# Tuning a nanobody against a Thermodesulfobacteriota cytotoxin

The surface this nanobody covered on the Thermodesulfobacteriota cytotoxin took in part of an N-terminal helix, a set of strands rich in aromatic residues, and the neighbouring loops. Nothing here was measured: the structures were computed, and the effect of each substitution was inferred from the predicted interface.

Target sequence: MDSKRTKAFKSLFNNLPDNIKESARKQYKVFLENQSHPSLRRKQVGSTRNNRFKVYEVTICMGYRATYFRDEDVYVWFWIGTHDSFDKRY

Starting nanobody, numbered sequentially along the chain: QVQLVESGGGLVQAGGSLRLSCAASGSISSIDIVGWYRQAPGKQRELVAAILVLNVIIYADSVKGRFTLSRDNAKNTVYLQMNSLKPEDTAVYYCNVLSSQEYWGQGTQVTVSS

In the starting model, binder I33 in CDR1 and L52, V53 and V56 in CDR2 covered a patch formed by target F53, F69 and F78. Binder Y59 and nearby framework residues met target S47 and R49, while CDR3 reached target A8, S11, L12 and W79. Other framework residues gathered around target F86.

## Step 1: V56T+Y59M

Following V56T+Y59M, predicted affinity fell sharply from that of the starting design. Both positions lay in CDR2: V56 had rested on target F53, while Y59 had made a backbone hydrogen bond with target S47 and had both touched and hydrogen-bonded to target R49.

The variant could not be placed reliably. A hydroxyl beside a phenylalanine and the loss of a ring against an arginine were both plausible costs, but they could not be separated.

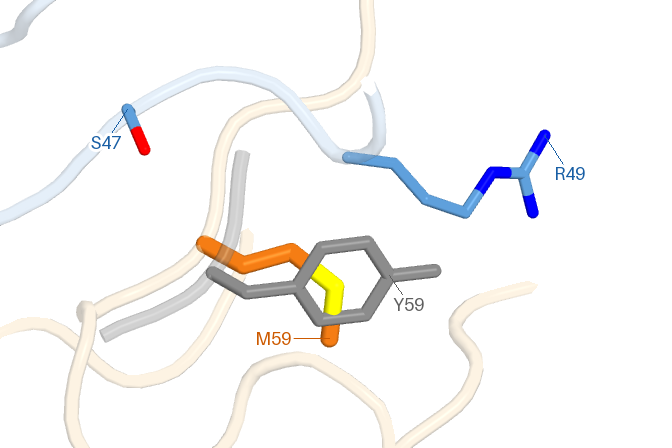
Binder Y59M beside target S47 and R49, with the old side chain in gray, the new one in orange and target residues in blue. Dashes in these pictures mark polar contacts in a single prediction; the text follows the consensus of the predictions, so the two can differ.

## Step 2: Y59N+L98P

After Y59N+L98P, the computed affinity was lower. Asparagine replaced the ring that had lain against target R49, and proline replaced the CDR3 leucine touching target A8 and L12. No dependable pose emerged. Lost packing at either site might have been responsible, as might proline's restriction of the backbone.

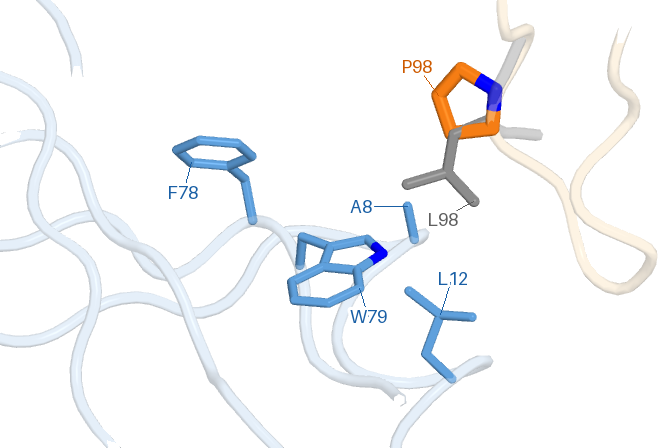
Binder L98P overlaid on the earlier design's pose, with target A8, L12, F78 and W79.

## Step 3: L52N+V53T

Relative to the running best, still the starting design, L52N+V53T made the nanobody a poorer predicted binder. L52 had sat against target F69 and F78, and V53 against target T6 and F69. The new contacts were too uncertain to read, but polar groups probably suited this patch badly, since they would shed water with few hydrogen bonds to gain.

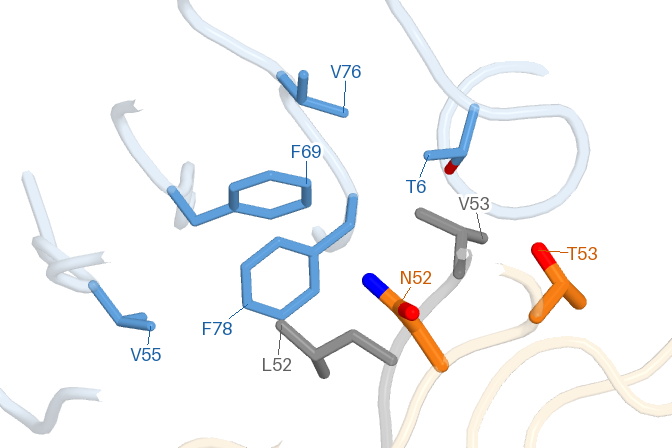
Binder L52N+V53T overlaid on the earlier design's pose, with target T6, V55, F69, V76 and F78.

## Step 4: I33V+V56I

The aliphatic pair I33V+V56I strengthened modelled binding. V33 kept the contact with target F78 despite being a carbon shorter. I56 still touched target F53 and now reached target F69 too. Elsewhere, binder D32 gained packing against target T6, and binder L98 against target W79.

Isoleucine spanning the two rings was an appealing explanation, although neither substitution was tested alone. Both were carried forward in the new running best.

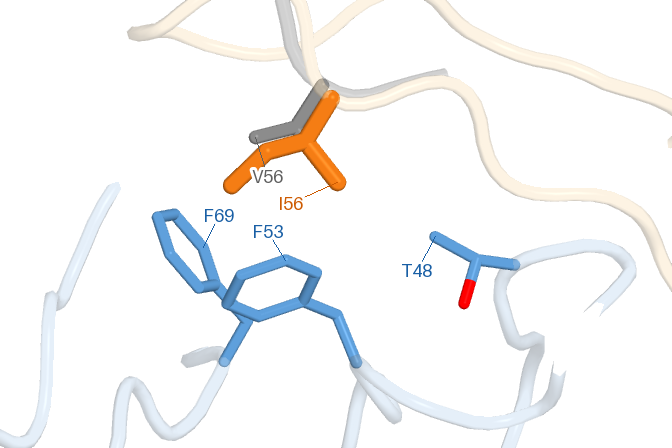
Binder V56I with target T48, F53 and F69.

## Step 5: S30M

In the modelled complex, S30M was an affinity-neutral change. This CDR1 serine had touched target K7 and hydrogen-bonded to it, whereas methionine kept only the packing. Either the bond was worth little or the longer nonpolar side chain made up for it. The running best kept serine.

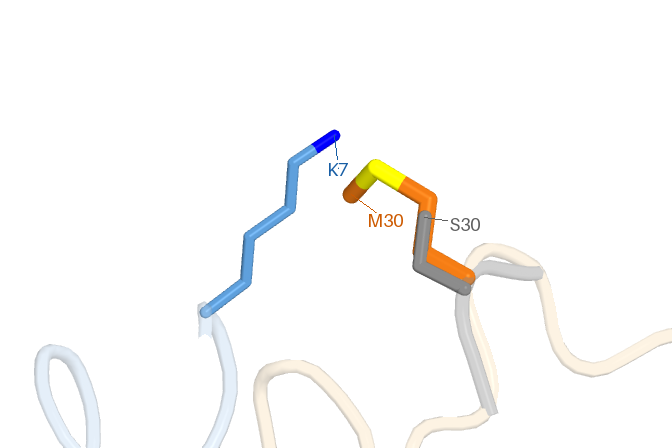
Binder S30M next to target K7.

## Step 6: L54I+E102Y

Following L54I+E102Y, predicted affinity decreased against the running best. In CDR2, L54 had only grazed target D71, while I54 leaned on target F69. In CDR3, E102 had been in marginal contact with target W79 and S85, while Y102 lay against target L12 and W79 and hydrogen-bonded to the latter. These apparently richer contacts did not explain the decline, and the pair was dropped.

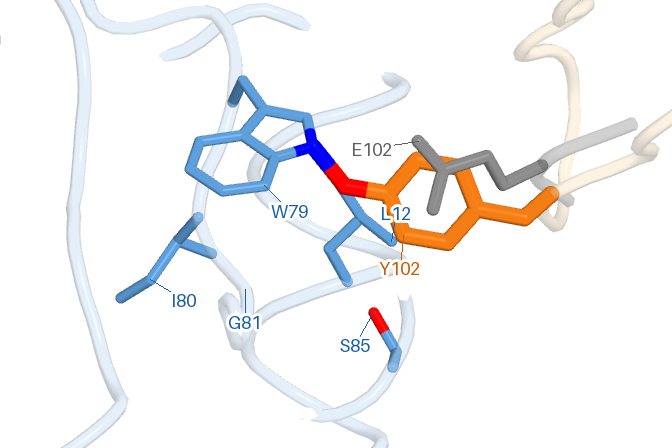
Binder E102Y with target L12, W79, I80, G81 and S85.

## Step 7: S100R

After S100R, the expected affinity was much lower. S100 in CDR3 had hydrogen-bonded to target S11 through its backbone. Arginine could in principle have done the same, yet the variant had no trustworthy pose. Its bulk, or its positive charge near target K7, may have kept the loop from settling against the helix.

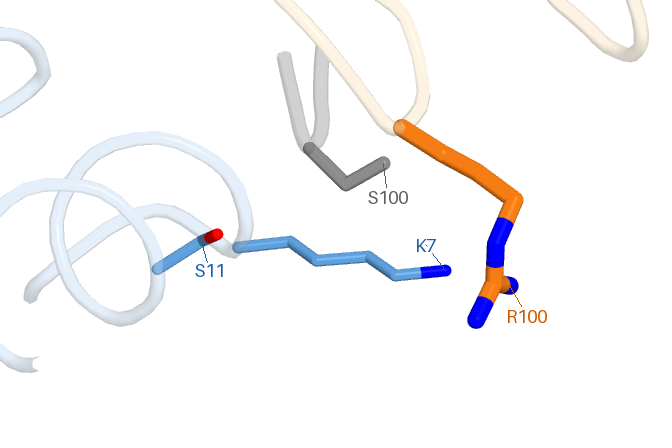
Binder S100R overlaid on the earlier design's pose, with target K7 and S11.

## Step 8: L54R

Relative to the running best, L54R made the nanobody a better predicted binder. Leucine had merely brushed target D71 and offered nothing to its carboxylate. Arginine formed a salt bridge with it.

This substitution came alone, so the gain belonged to it, most likely because a long, positive side chain could reach the acid beside the aromatic patch. R54 joined V33 and I56 in the running best.

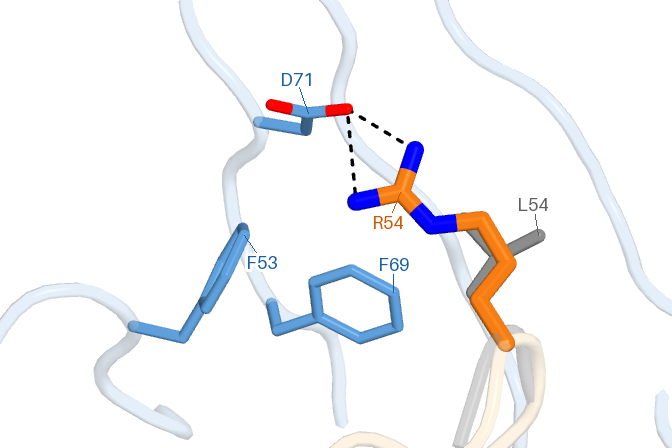
Binder L54R with target F53, F69 and D71.

## Step 9: L98R

The CDR3 substitution L98R greatly weakened modelled binding. Arginine lay against target W79 as leucine had, and binder Y59 even gained a hydrogen bond to target R49, so the contacts alone did not account for the loss. One possibility was the cost of burying a charge on a nonpolar surface without an acidic partner.

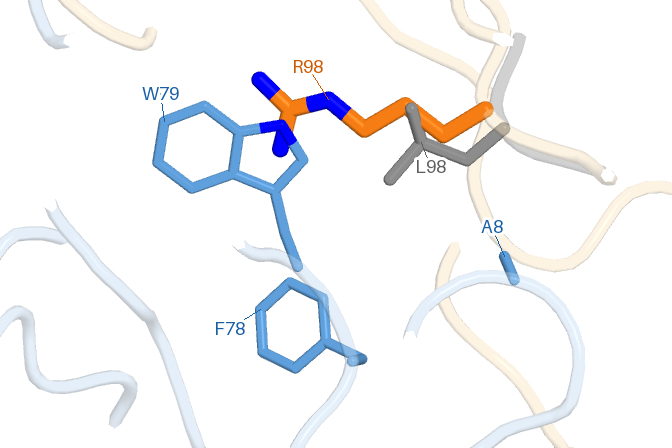
Binder L98R with target A8, F78 and W79.

## Step 10: L52F+I57L

In the computed complex, L52F+I57L in CDR2 was an affinity-reducing change. F52 kept leucine's contacts with target F69 and F78 and added target V55. Position 57 stayed peripheral, skimming target S47 and T48 and now R49 as well.

Binder I58 gained contact with target F53 and F69, and binder Q44 hydrogen-bonded to target H83. However, binder D32 lost its packing with target A8, as did binder V53 with target F69. The larger ring may have displaced its neighbours, though I57L could have contributed.

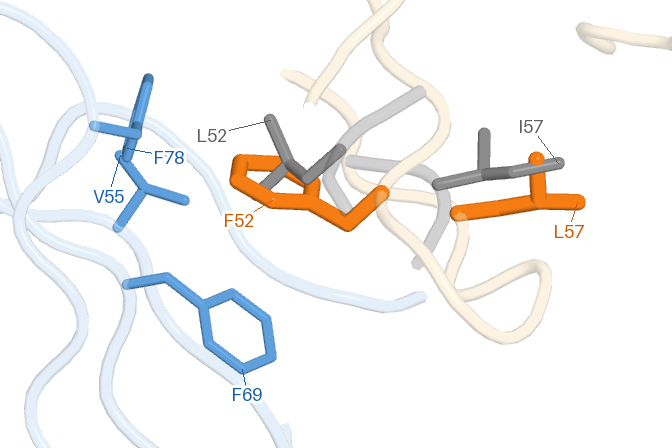
Binder L52F+I57L with target V55, F69 and F78.

## Step 11: V33D+I56N

Following V33D+I56N, predicted affinity dropped far below that of the running best. V33 had covered target F78, and I56 had spanned target F53 and F69. The variant found no convincing placement. As in step 3, the likely problem was putting charged or polar groups against phenylalanines, with each substitution's share unknown.

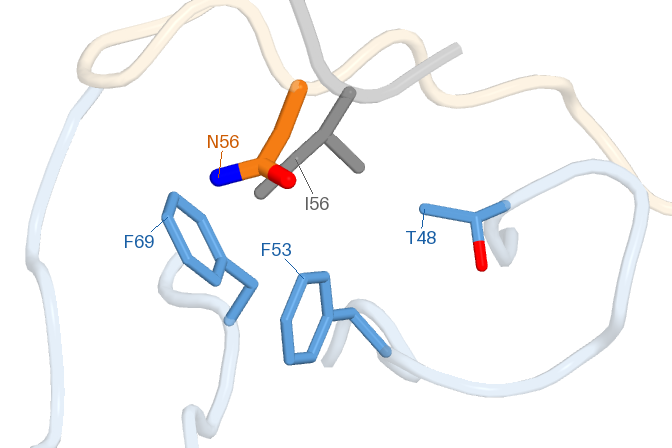
Binder I56N with target T48, F53 and F69.

## Step 12: V53P

After V53P, the computed affinity was about the same. Proline touched target F69 just as valine had, suggesting that this part of CDR2 tolerated another compact nonpolar residue, even with a stiffer backbone. Valine was retained.

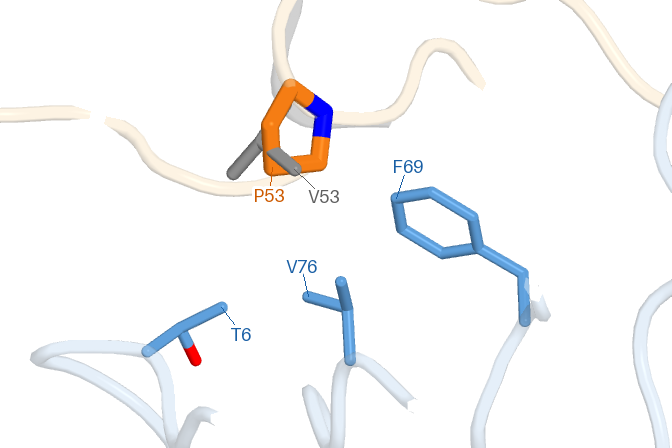
Binder V53P with target T6, F69 and V76.

## Step 13: V53Y+S100Q

Relative to the running best, V53Y+S100Q gave a poorer predicted binder. Y53 kept the contact with target F69 and extended to target T6 and V76, while Q100 preserved the backbone hydrogen bond to target S11. Nothing in those contacts explained the result, although both side chains were larger and either might have fitted awkwardly.

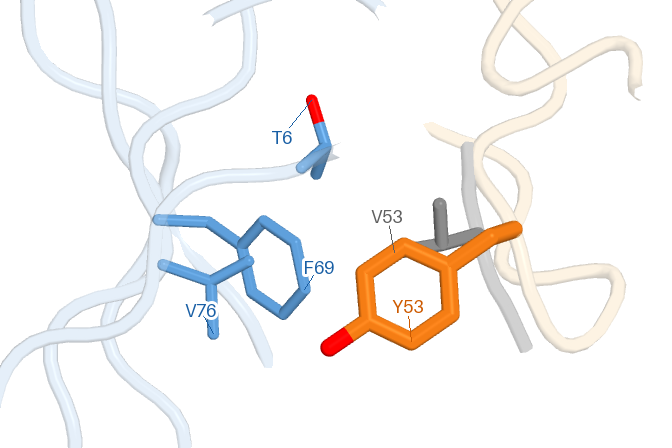
Binder V53Y with target T6, F69 and V76.

## Step 14: L98G+S100A

The CDR3 pair L98G+S100A severely weakened modelled binding, and the nanobody shifted on the target. Position 98 left target W79 and only grazed target T6. Position 100 gave up its bond to target S11 and sat against target D71 and V74 instead.

Binder D32 also lost its hydrogen bond to target T6 and its packing with target A8, and binder L47 parted from target V45. Replacing leucine with flexible glycine may have removed an anchor, but S100A could not be ruled out.

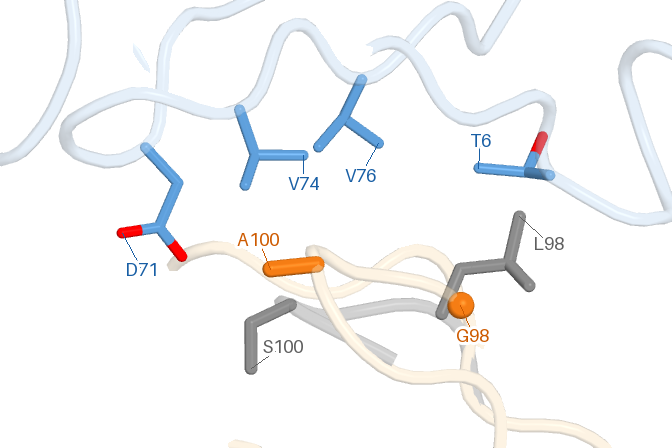
Binder L98G+S100A, with the old binder overlaid on the new pose beside target T6, D71, V74 and V76.

## Step 15: Q101G

For the predicted complex, Q101G was essentially affinity-neutral. This CDR3 glutamine had made no consistent contact with the target, and glycine came only just within reach of target S11. The side chain therefore seemed to contribute little, and the running best stayed unchanged.

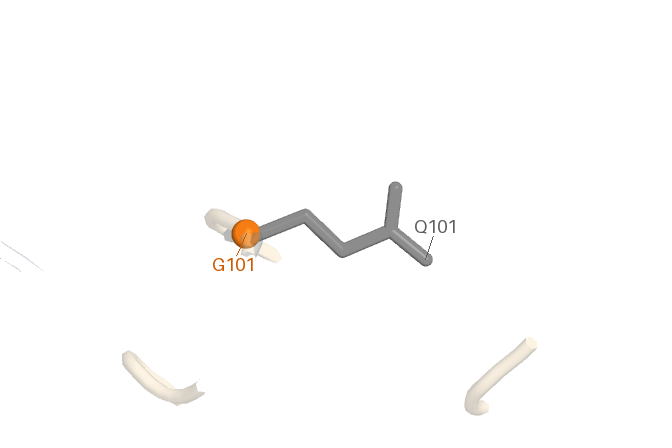
Binder Q101G, with no target residue near enough to be drawn.

## Step 16: V53I

Following V53I, expected affinity held at about the level of the running best. Isoleucine kept the contact with target F69 and added target T6, apparently for little return. It was not carried forward.

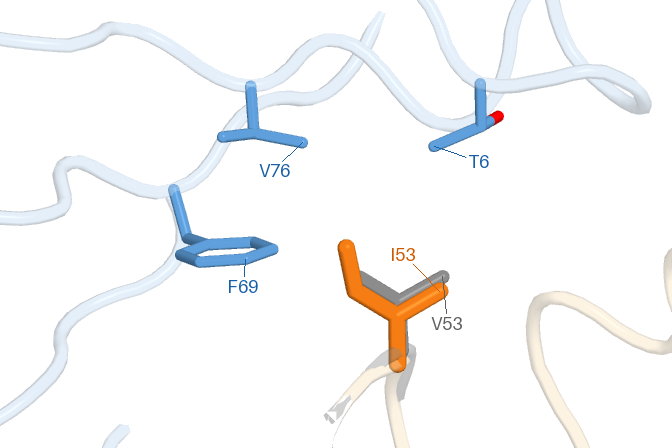
Binder V53I with target T6, F69 and V76.

## Step 17: Y59F

After Y59F, the predicted affinity was much the same. Phenylalanine preserved both the backbone hydrogen bond with target S47 and the packing against target R49, and binder Q44 gained a hydrogen bond to target H83. Tyrosine stayed, but its hydroxyl looked dispensable. Steps 1 and 2 were consistent with the ring mattering, though each included a second substitution.

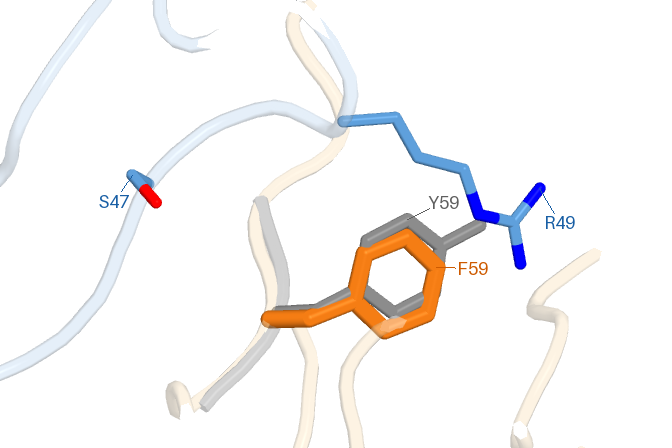
Binder Y59F with target S47 and R49.

## The overall best design

The best design carried I33V+L54R+V56I, from steps 4 and 8. It was predicted to bind far better than the starting nanobody, with moderate confidence in the modelled interface.

Final sequence: QVQLVESGGGLVQAGGSLRLSCAASGSISSIDVVGWYRQAPGKQRELVAAILVRNIIIYADSVKGRFTLSRDNAKNTVYLQMNSLKPEDTAVYYCNVLSSQEYWGQGTQVTVSS

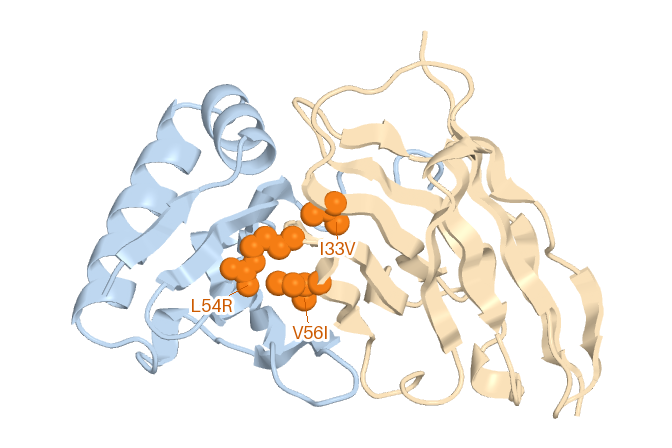
The whole final complex, with the target in pale blue, the binder in pale orange and the side chains changed by I33V+L54R+V56I as orange spheres.

## What this target wanted from a binder

The predictions favored aliphatic side chains over target F53, F69 and F78: binder V33, L52 and I56, with valine, proline or isoleucine at position 53. Beside that patch, they favored arginine at binder position 54 to pair with target D71. In CDR3, they favored L98 against target W79 and the small S100 beside target S11.

Around these, binder D32 hydrogen-bonded to target T6 and the backbone of K7 and A8. Binder Y59, replaceable by phenylalanine, joined I58, K64, F67 and T68 along the target's S47–N51 stretch. Binder R45, Y94 and W104 surrounded target F86, though the framework contacts and D32 were never tested by substitution.

The predictions disfavored arginine at binder positions 98 and 100. On the less direct evidence of paired substitutions, they also argued against polar residues facing the phenylalanine patch, aromatic bulk at binder position 52 or 53, losing the ring at 59, and glycine or proline at 98.